Designing a minibinder for a plasmid stabilization protein

The target is a plasmid stabilization protein from Eubacteriales.

Target sequence: MIIEYLEAALSDLDNITDYYYITFGIDSAQKIYEQIRETVSRLERFPNSGTPSKDRLLKLLGYKEIYSGRFVIVYRADEGEGKVFINHIADTQTDYPNLFK

Starting binder: DSEFDRILEKLAGQGNPALVKVAKKGFKKLTPNERKTFLFFLDMVAFAGGDRARILEKLKRNSKVLSKRKNDANKDKVKKVIDEKIDAIEKQ

Modelled complex:
């Protein structure tokens, strides 16, 4: 299946990598950027490998979650379009279900 | 440099010939240590893709992010090269 990052997920990735670059420098920023992208890339071959969202509404809407270290990647596979849509990338200590409200 | 070539191919496939040209010029000006930072920020632009306005927005964001980083000898010249790209795109 083809991975498509939605605008919110691209913004999330930018915010994460910017924070790591400013705070820790280029090596840390590159590492977290590559780590997150590698985790997401696994969904090309294993789109159903995530766990259903623990949030009841997100689960009903078909959202799944995979983890890249402390970050959760919230996504939905659409077999009809042959795409995996990456909706959000969030720190697991945030209220990430609220990103959909 | 194979990473640089990969990034240029993505930019060319997105129809951004001015960005490819400015990226090649900027790359020549940088030391090996500066190139790592430059390639990181350029890859993020190529990865996101989009039209001219979106690319310009991301370059301006990258310039601000580079300004916020302190005590990093490899950032100032990279920022200058990125600012030159912004200027070149705005003149088109």
């Amino acid at each position: 299946m083809i991975i498509e990052y939605l605008e919110a997920a691209l913004s999330d990735l930018d915010n994460i990598t910017d924070y790591y670059y400013i705070t820790f420098g280029i090596d840390s920023a590159q590492k977290i950027y590559e780590q997150i992208r590698e985790t997401v890339s696994r969904l090309e071959r294993f789109p159903n490998s995530g766990t259903p969202s623990k949030d009841r509404l997100l689960k009903l809407l078909g959202y799944k979650e995979i983890y890249s270290g402390r970050f959760v990647i919230v996504y939905r596979a659409d077999e009809g379009e042959g795409k995996v849509f990456i909706n959000h990338i969030a720190d697991t200590q945030t209220d990430y279900p609220n990103l959909f409200k | 440099d194979s990473e640089f070539d990969r990034i240029l191919e993505k930019l060319a496939g997105q129809g951004n010939p001015a960005l490819v040209k400015v990226a090649k010029k900027g790359f020549k000006k940088l030391t090996p240590n500066e190139r790592k930072t430059f390639l990181f920020f350029l890859d993020m632009v190529a990865f996101a893709g989009g039209d001219r306005a979106r690319i310009l927005e991301k370059l301006k964001r990258n310039s601000k992010v580079l300004s916020k980083r302190k005590n990093d000898a490899n950032k100032d010249k990279v920022k200058k090269v990125i600012d030159e790209k912004i200027d070149a795109i705005e003149k088109q």

Every structure and binding outcome here is a computed prediction, not a measurement.

What does the binder edit D43→M + K68→G do to the predicted strength of the complex?

Result: Weakens it. Binder position 43 trades a salt bridge with target R37 for packing against target Y33, while glycine leaves position 68 only grazing target I22. The starting binder remains the parent sequence, the best design so far, on which each variant is built.

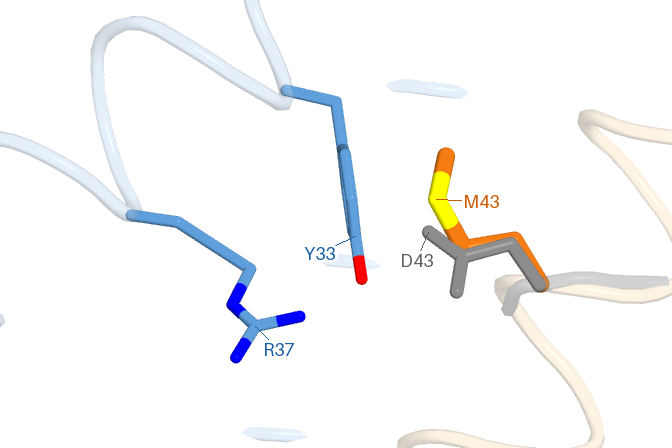
D43→M near target Y33 and R37, with the old side chain gray, the new one orange and target residues blue. These views use one predicted model apiece and draw its polar contacts as dashes; a bond that most other predictions lack is treated as absent in the text.

Up, down, or flat: predicted binding after V45→A + A48→L?

Result: Sharply down. Neither original residue touches the target consistently, yet the variant cannot be placed reliably. Leucine may crowd the area near target L10, though no contacts confirm this.

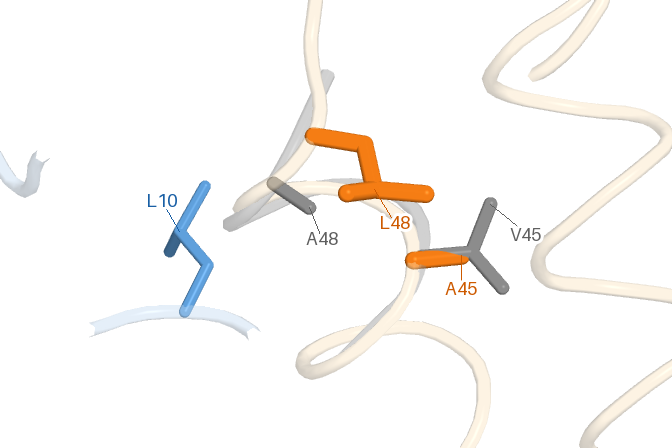
V45→A + A48→L beside target L10.

How is the F41→L + V65→L variant expected to fare against the parent sequence?

Result: Far worse. Binder L65 keeps valine's partners, but positions 41 and 37 both lose their hold on target Y21. A new hydrogen bond from binder D72 to that tyrosine apparently cannot replace the packing.

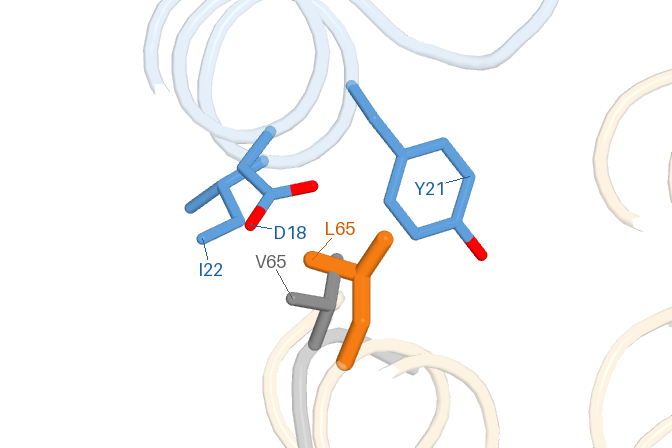
V65→L with target D18, Y21 and I22.

Is modelled binding preserved, improved, or reduced following K36→F + R54→V?

Result: Greatly reduced. No convincing bound arrangement emerges. Binder K36 and R54 form salt bridges with target D27 and E7 respectively, and hydrophobic replacements can supply neither, a likely reason for the drop.

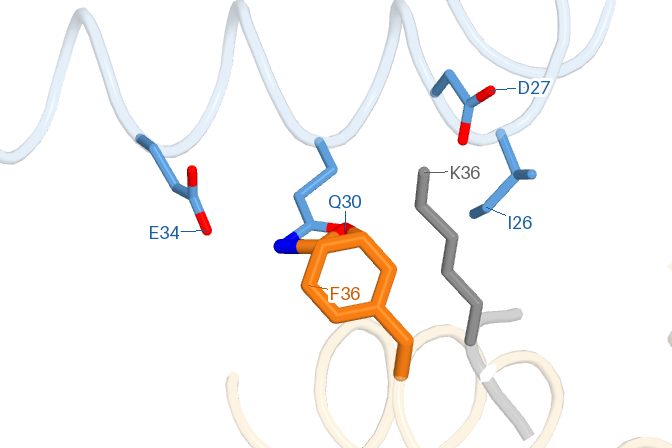
K36→F with target I26, D27, Q30 and E34.

Does predicted binding survive D43→L + R69→E intact?

Result: No, it weakens severely. Like methionine, leucine at binder position 43 meets target Y33 but gives up the R37 salt bridge. Binder E69 still touches target Y21 but loses arginine's packing and backbone hydrogen bond to target I22.

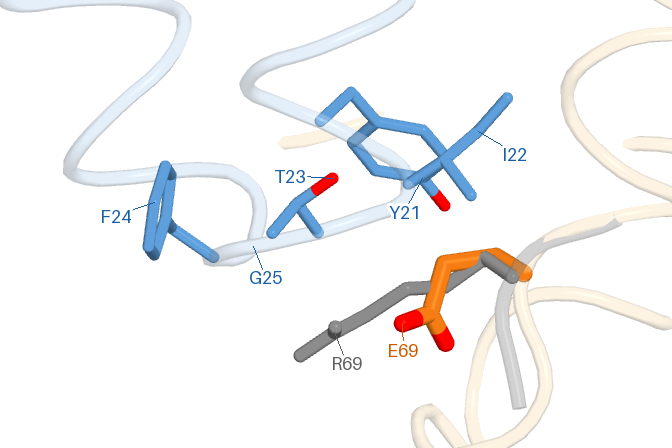
R69→E beside target residues Y21 through G25.

Where does M44→Q + F47→L stand relative to the parent sequence in predicted binding?

Result: Ahead, and both mutations carry forward. Binder M44 lies against target D14, T17 and Y33; glutamine keeps the Y33 contact and uses its amide to hydrogen bond with T17. Binder L47 retains phenylalanine's partners, target Y5, L10 and R37, while binder K36 gains contacts with target I26 and Q30. The added hydrogen bonding may help, but neither mutation is tested alone.

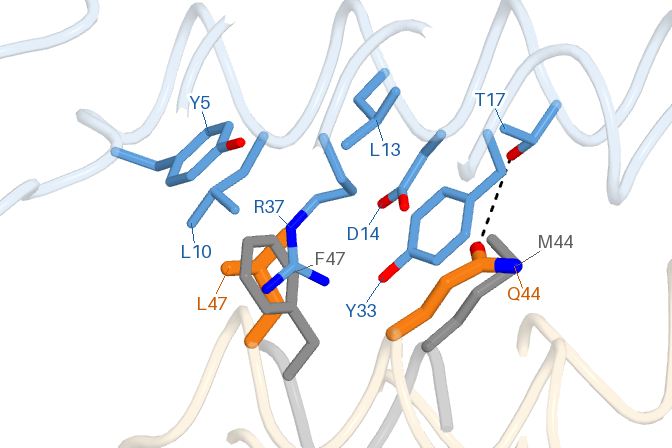
M44→Q + F47→L among target residues including Y5, L10, T17, Y33 and R37.

What does D1→S + E9→A + T37→I do to the modelled strength of the complex?

Result: Strengthens it, so all three join the parent sequence. Binder positions 1 and 9 make no lasting target contact. Binder I37 touches target Y21 and I26, as threonine does, and binder F40 now reaches Y21 too. Isoleucine plausibly suits this hydrophobic patch better, though the credit belongs to the set.

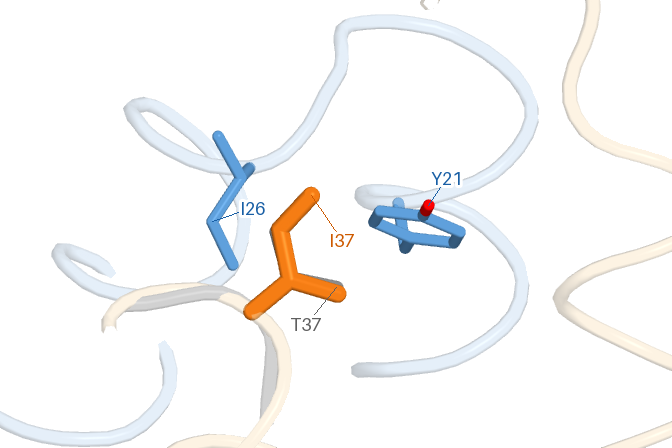
T37→I with target Y21 and I26.

Is computed binding up, down, or flat after K64→A + N71→G?

Result: Flat. Neither binder position engages the target steadily, before or after, and the mutations are not kept.

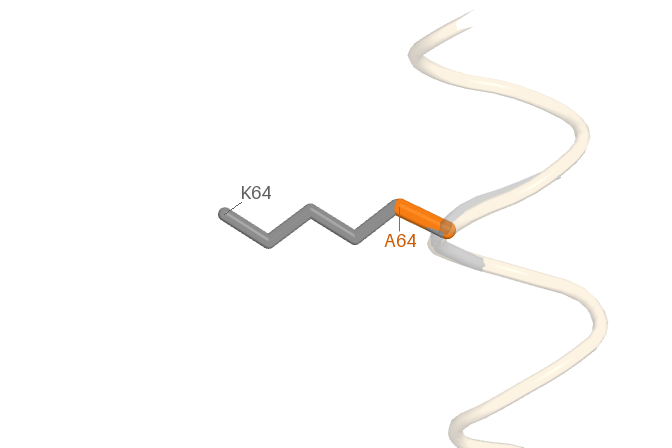
K64→A, with no target residue near enough to draw.

How does the E3→K + R54→N + R69→K variant fare in the predictions?

Result: Worse. Binder K3 turns a like-charge encounter with target E34 into a salt bridge. However, binder N54 loses the bridge to target E7, K69 loses the hydrogen bond to target I22's backbone, and F40 slips off target Y21. These losses seem to outweigh the gains, which include a bridge from binder R61 to target D14.

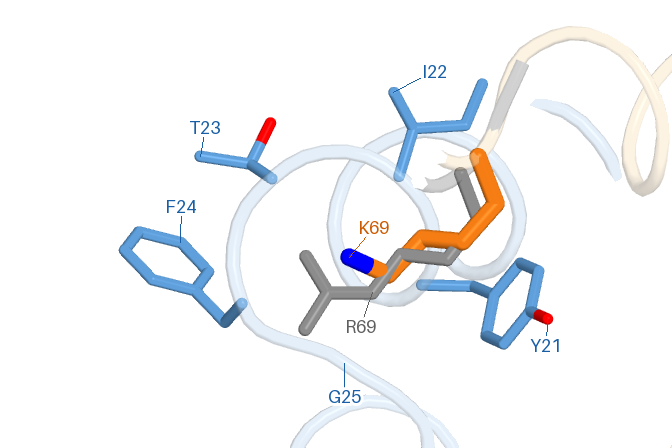
R69→K beside target residues Y21 through G25.

Following A18→V + S67→A + K68→A, is expected binding preserved, improved, or reduced?

Result: Much reduced. The modelled complex is too uncertain to interpret. Of the original binder residues, only K68 has a steady partner, target I22, so contacts alone hardly explain a drop this large.

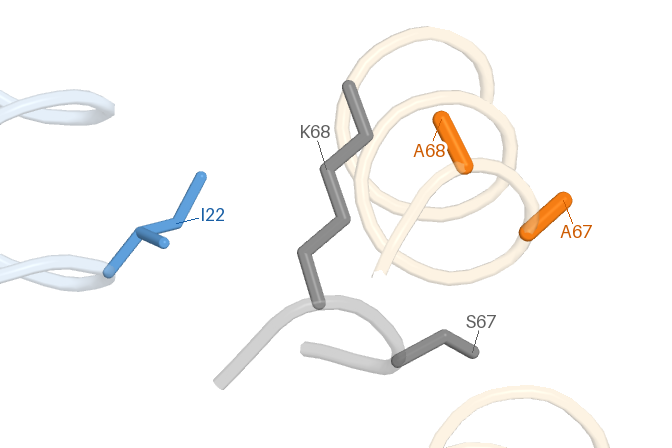
S67→A + K68→A, overlaid on the parent's pose near target I22.

Does modelled binding come through V65→T + V81→I intact?

Result: Yes, about unchanged, and the parent sequence stays. Threonine, similar to valine in shape, keeps position 65 against target D18, Y21 and I22 and adds a hydrogen bond to D18. Meanwhile binder I37 loses target Y21, and position 81 remains outside the interface.

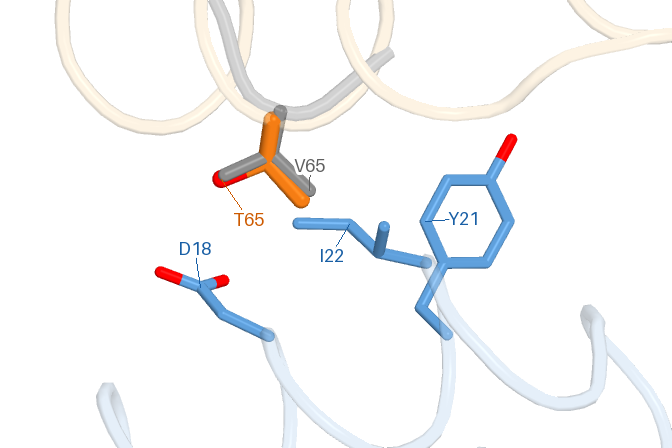
V65→T with target D18, Y21 and I22.

Where do the predictions place L47→D + K58→R relative to the parent sequence?

Result: Far behind. Binder R58 preserves the salt bridge to target D14. Binder D47 exchanges packing against target Y5, L10 and R37 for a hydrogen bond to Y33 and a bridge to R37. Binder D43 loses its own R37 bridge, and F40 leaves target Q30 and Y33. A charge probably fits this largely hydrophobic spot poorly.

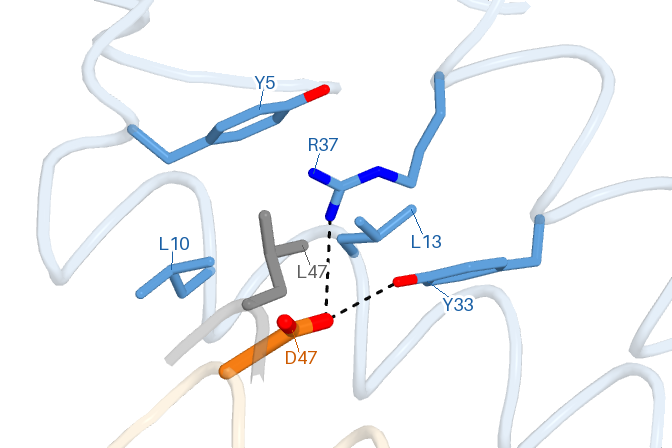
L47→D with target Y5, L10, L13, Y33 and R37.

What is I37→T + F41→M + K68→F predicted to do to the complex?

Result: Weaken it. All three binder positions keep their partners among target Y21, I22 and I26, but binder F40 loses Y21. That contact arrived with the variant introducing I37, hinting that isoleucine helps organize this patch.

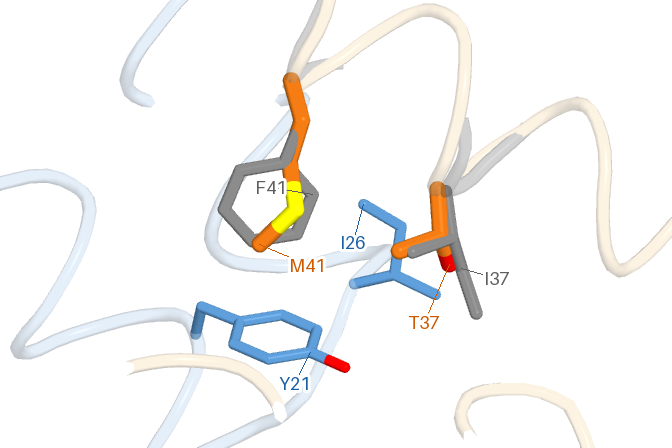
I37→T + F41→M with target Y21 and I26.

Up, down, or flat: expected binding after S2→P + N74→D?

Result: Down. Neither binder position has a lasting target contact in either form, and binder R61 even gains a salt bridge to target D14. The contacts leave this result unexplained.

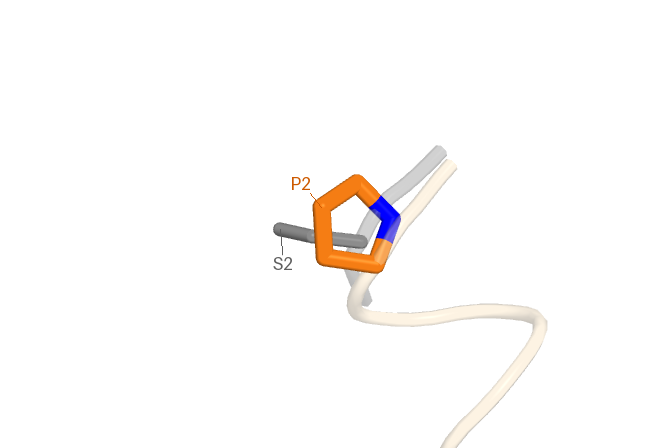
S2→P, with no target residue near enough to draw.

Compared with the parent sequence, how is A48→V + R54→E + R61→I predicted to fare?

Result: Far worse. The variant finds no dependable placement. In the parent, binder A48 just brushes target L10, R54 pairs with target E7, and R61 engages target D14, N15 and D18. Removing both arginines and presenting a negative charge to this acidic stretch is probably costly, and extra bulk at 48 may contribute.

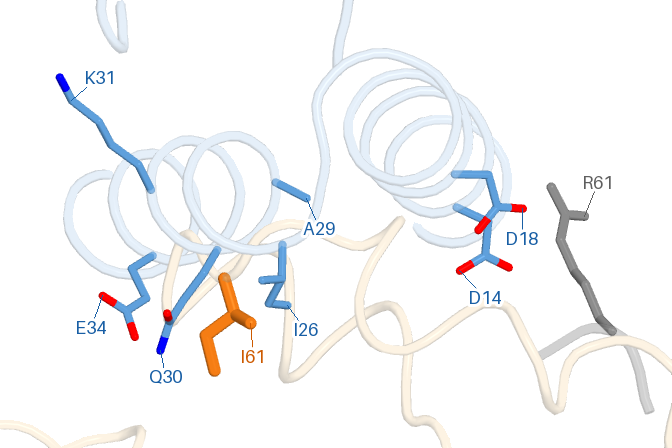
R61→I, overlaid on the parent's pose, with target residues including D14 and D18.

Does computed binding survive K68→A + K80→E + V81→I?

Result: Yes, at about the same level, so the parent sequence stays. Binder A68 still touches target I22, and positions 80 and 81 stay off the interface, though binder I37 loses target Y21. This tolerance suggests that the earlier collapse involving K68→A owes more to A18→V or S67→A.

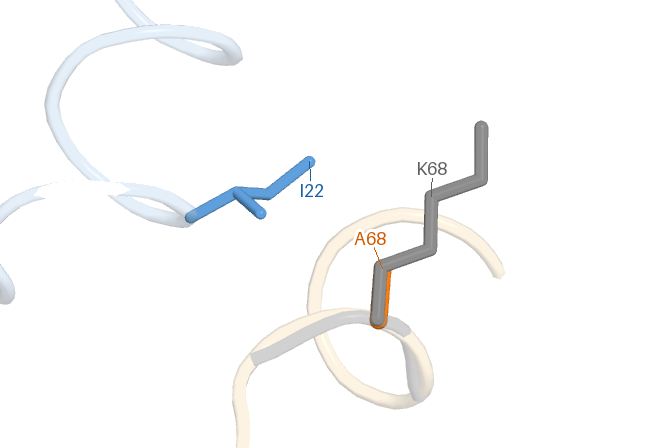
K68→A beside target I22.

Is predicted binding preserved, improved, or reduced by K36→E + R61→K + K68→I?

Result: Reduced. Binder E36 still rests against target I26 and Q30, but its salt bridge with target D27 gives way to likely repulsion. Binder K61 holds target N15 and D18 but not D14, I68 keeps target I22, and F40 loses target Y21. The charge reversal is a plausible cause, though it is not isolated.

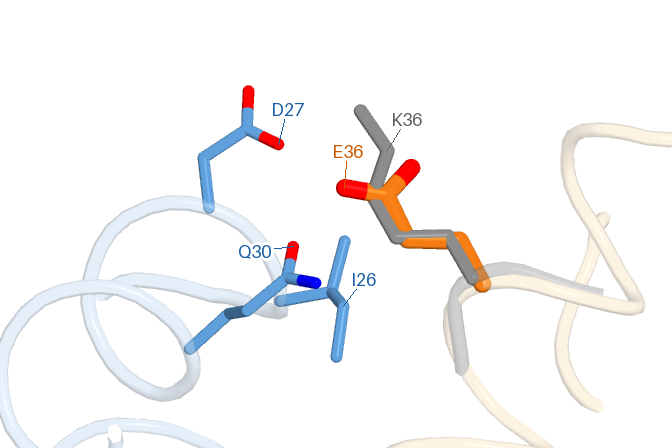
K36→E with target I26, D27 and Q30.

The best design overall carries D1→S + E9→A + T37→I + M44→Q + F47→L. It is predicted to bind far better than the start, with a confidently modelled interface.

Final sequence: SSEFDRILAKLAGQGNPALVKVAKKGFKKLTPNERKIFLFFLDQVALAGGDRARILEKLKRNSKVLSKRKNDANKDKVKKVIDEKIDAIEKQ

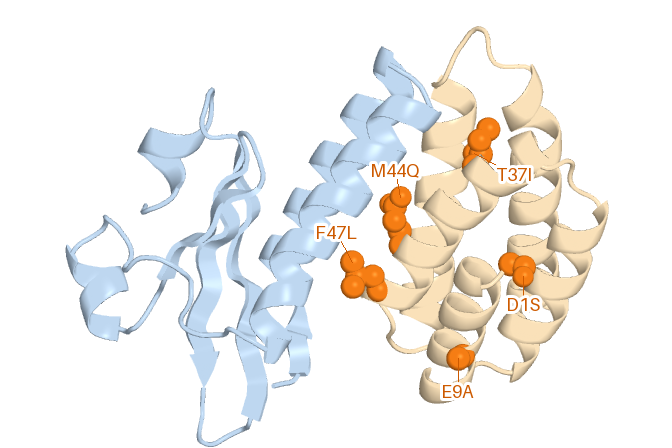
The final complex, with the target pale blue, the binder pale orange and side chains that differ from the start as orange spheres.

Against this target, the predictions favor a hydrophobic center bordered by complementary charges, although every lesson comes from mutations made in groups. On the binder's third helix, F40 spreads across target T17, Y21, I26, A29, Q30 and Y33. Around it, the preferred combination is isoleucine at 37 and an aromatic ring at 41 against target Y21, glutamine at 44 to hydrogen bond with target T17, and leucine at 47 against target Y5 and L10. Binder V65 and L66 complete the packing around Y21, with threonine apparently tolerated at 65.

At the edges, the predictions favor positive side chains at binder positions 36, 54, 58 and 61, facing target D27, E7, D14 and D18 respectively. They also favor aspartate at 43 for target R37 and arginine at 69 for the backbone of target I22, while position 68 looks more forgiving. They argue against removing or reversing those paired charges, putting aspartate at 47, enlarging A48, or loosening the packing of F40 and F41 against target Y21.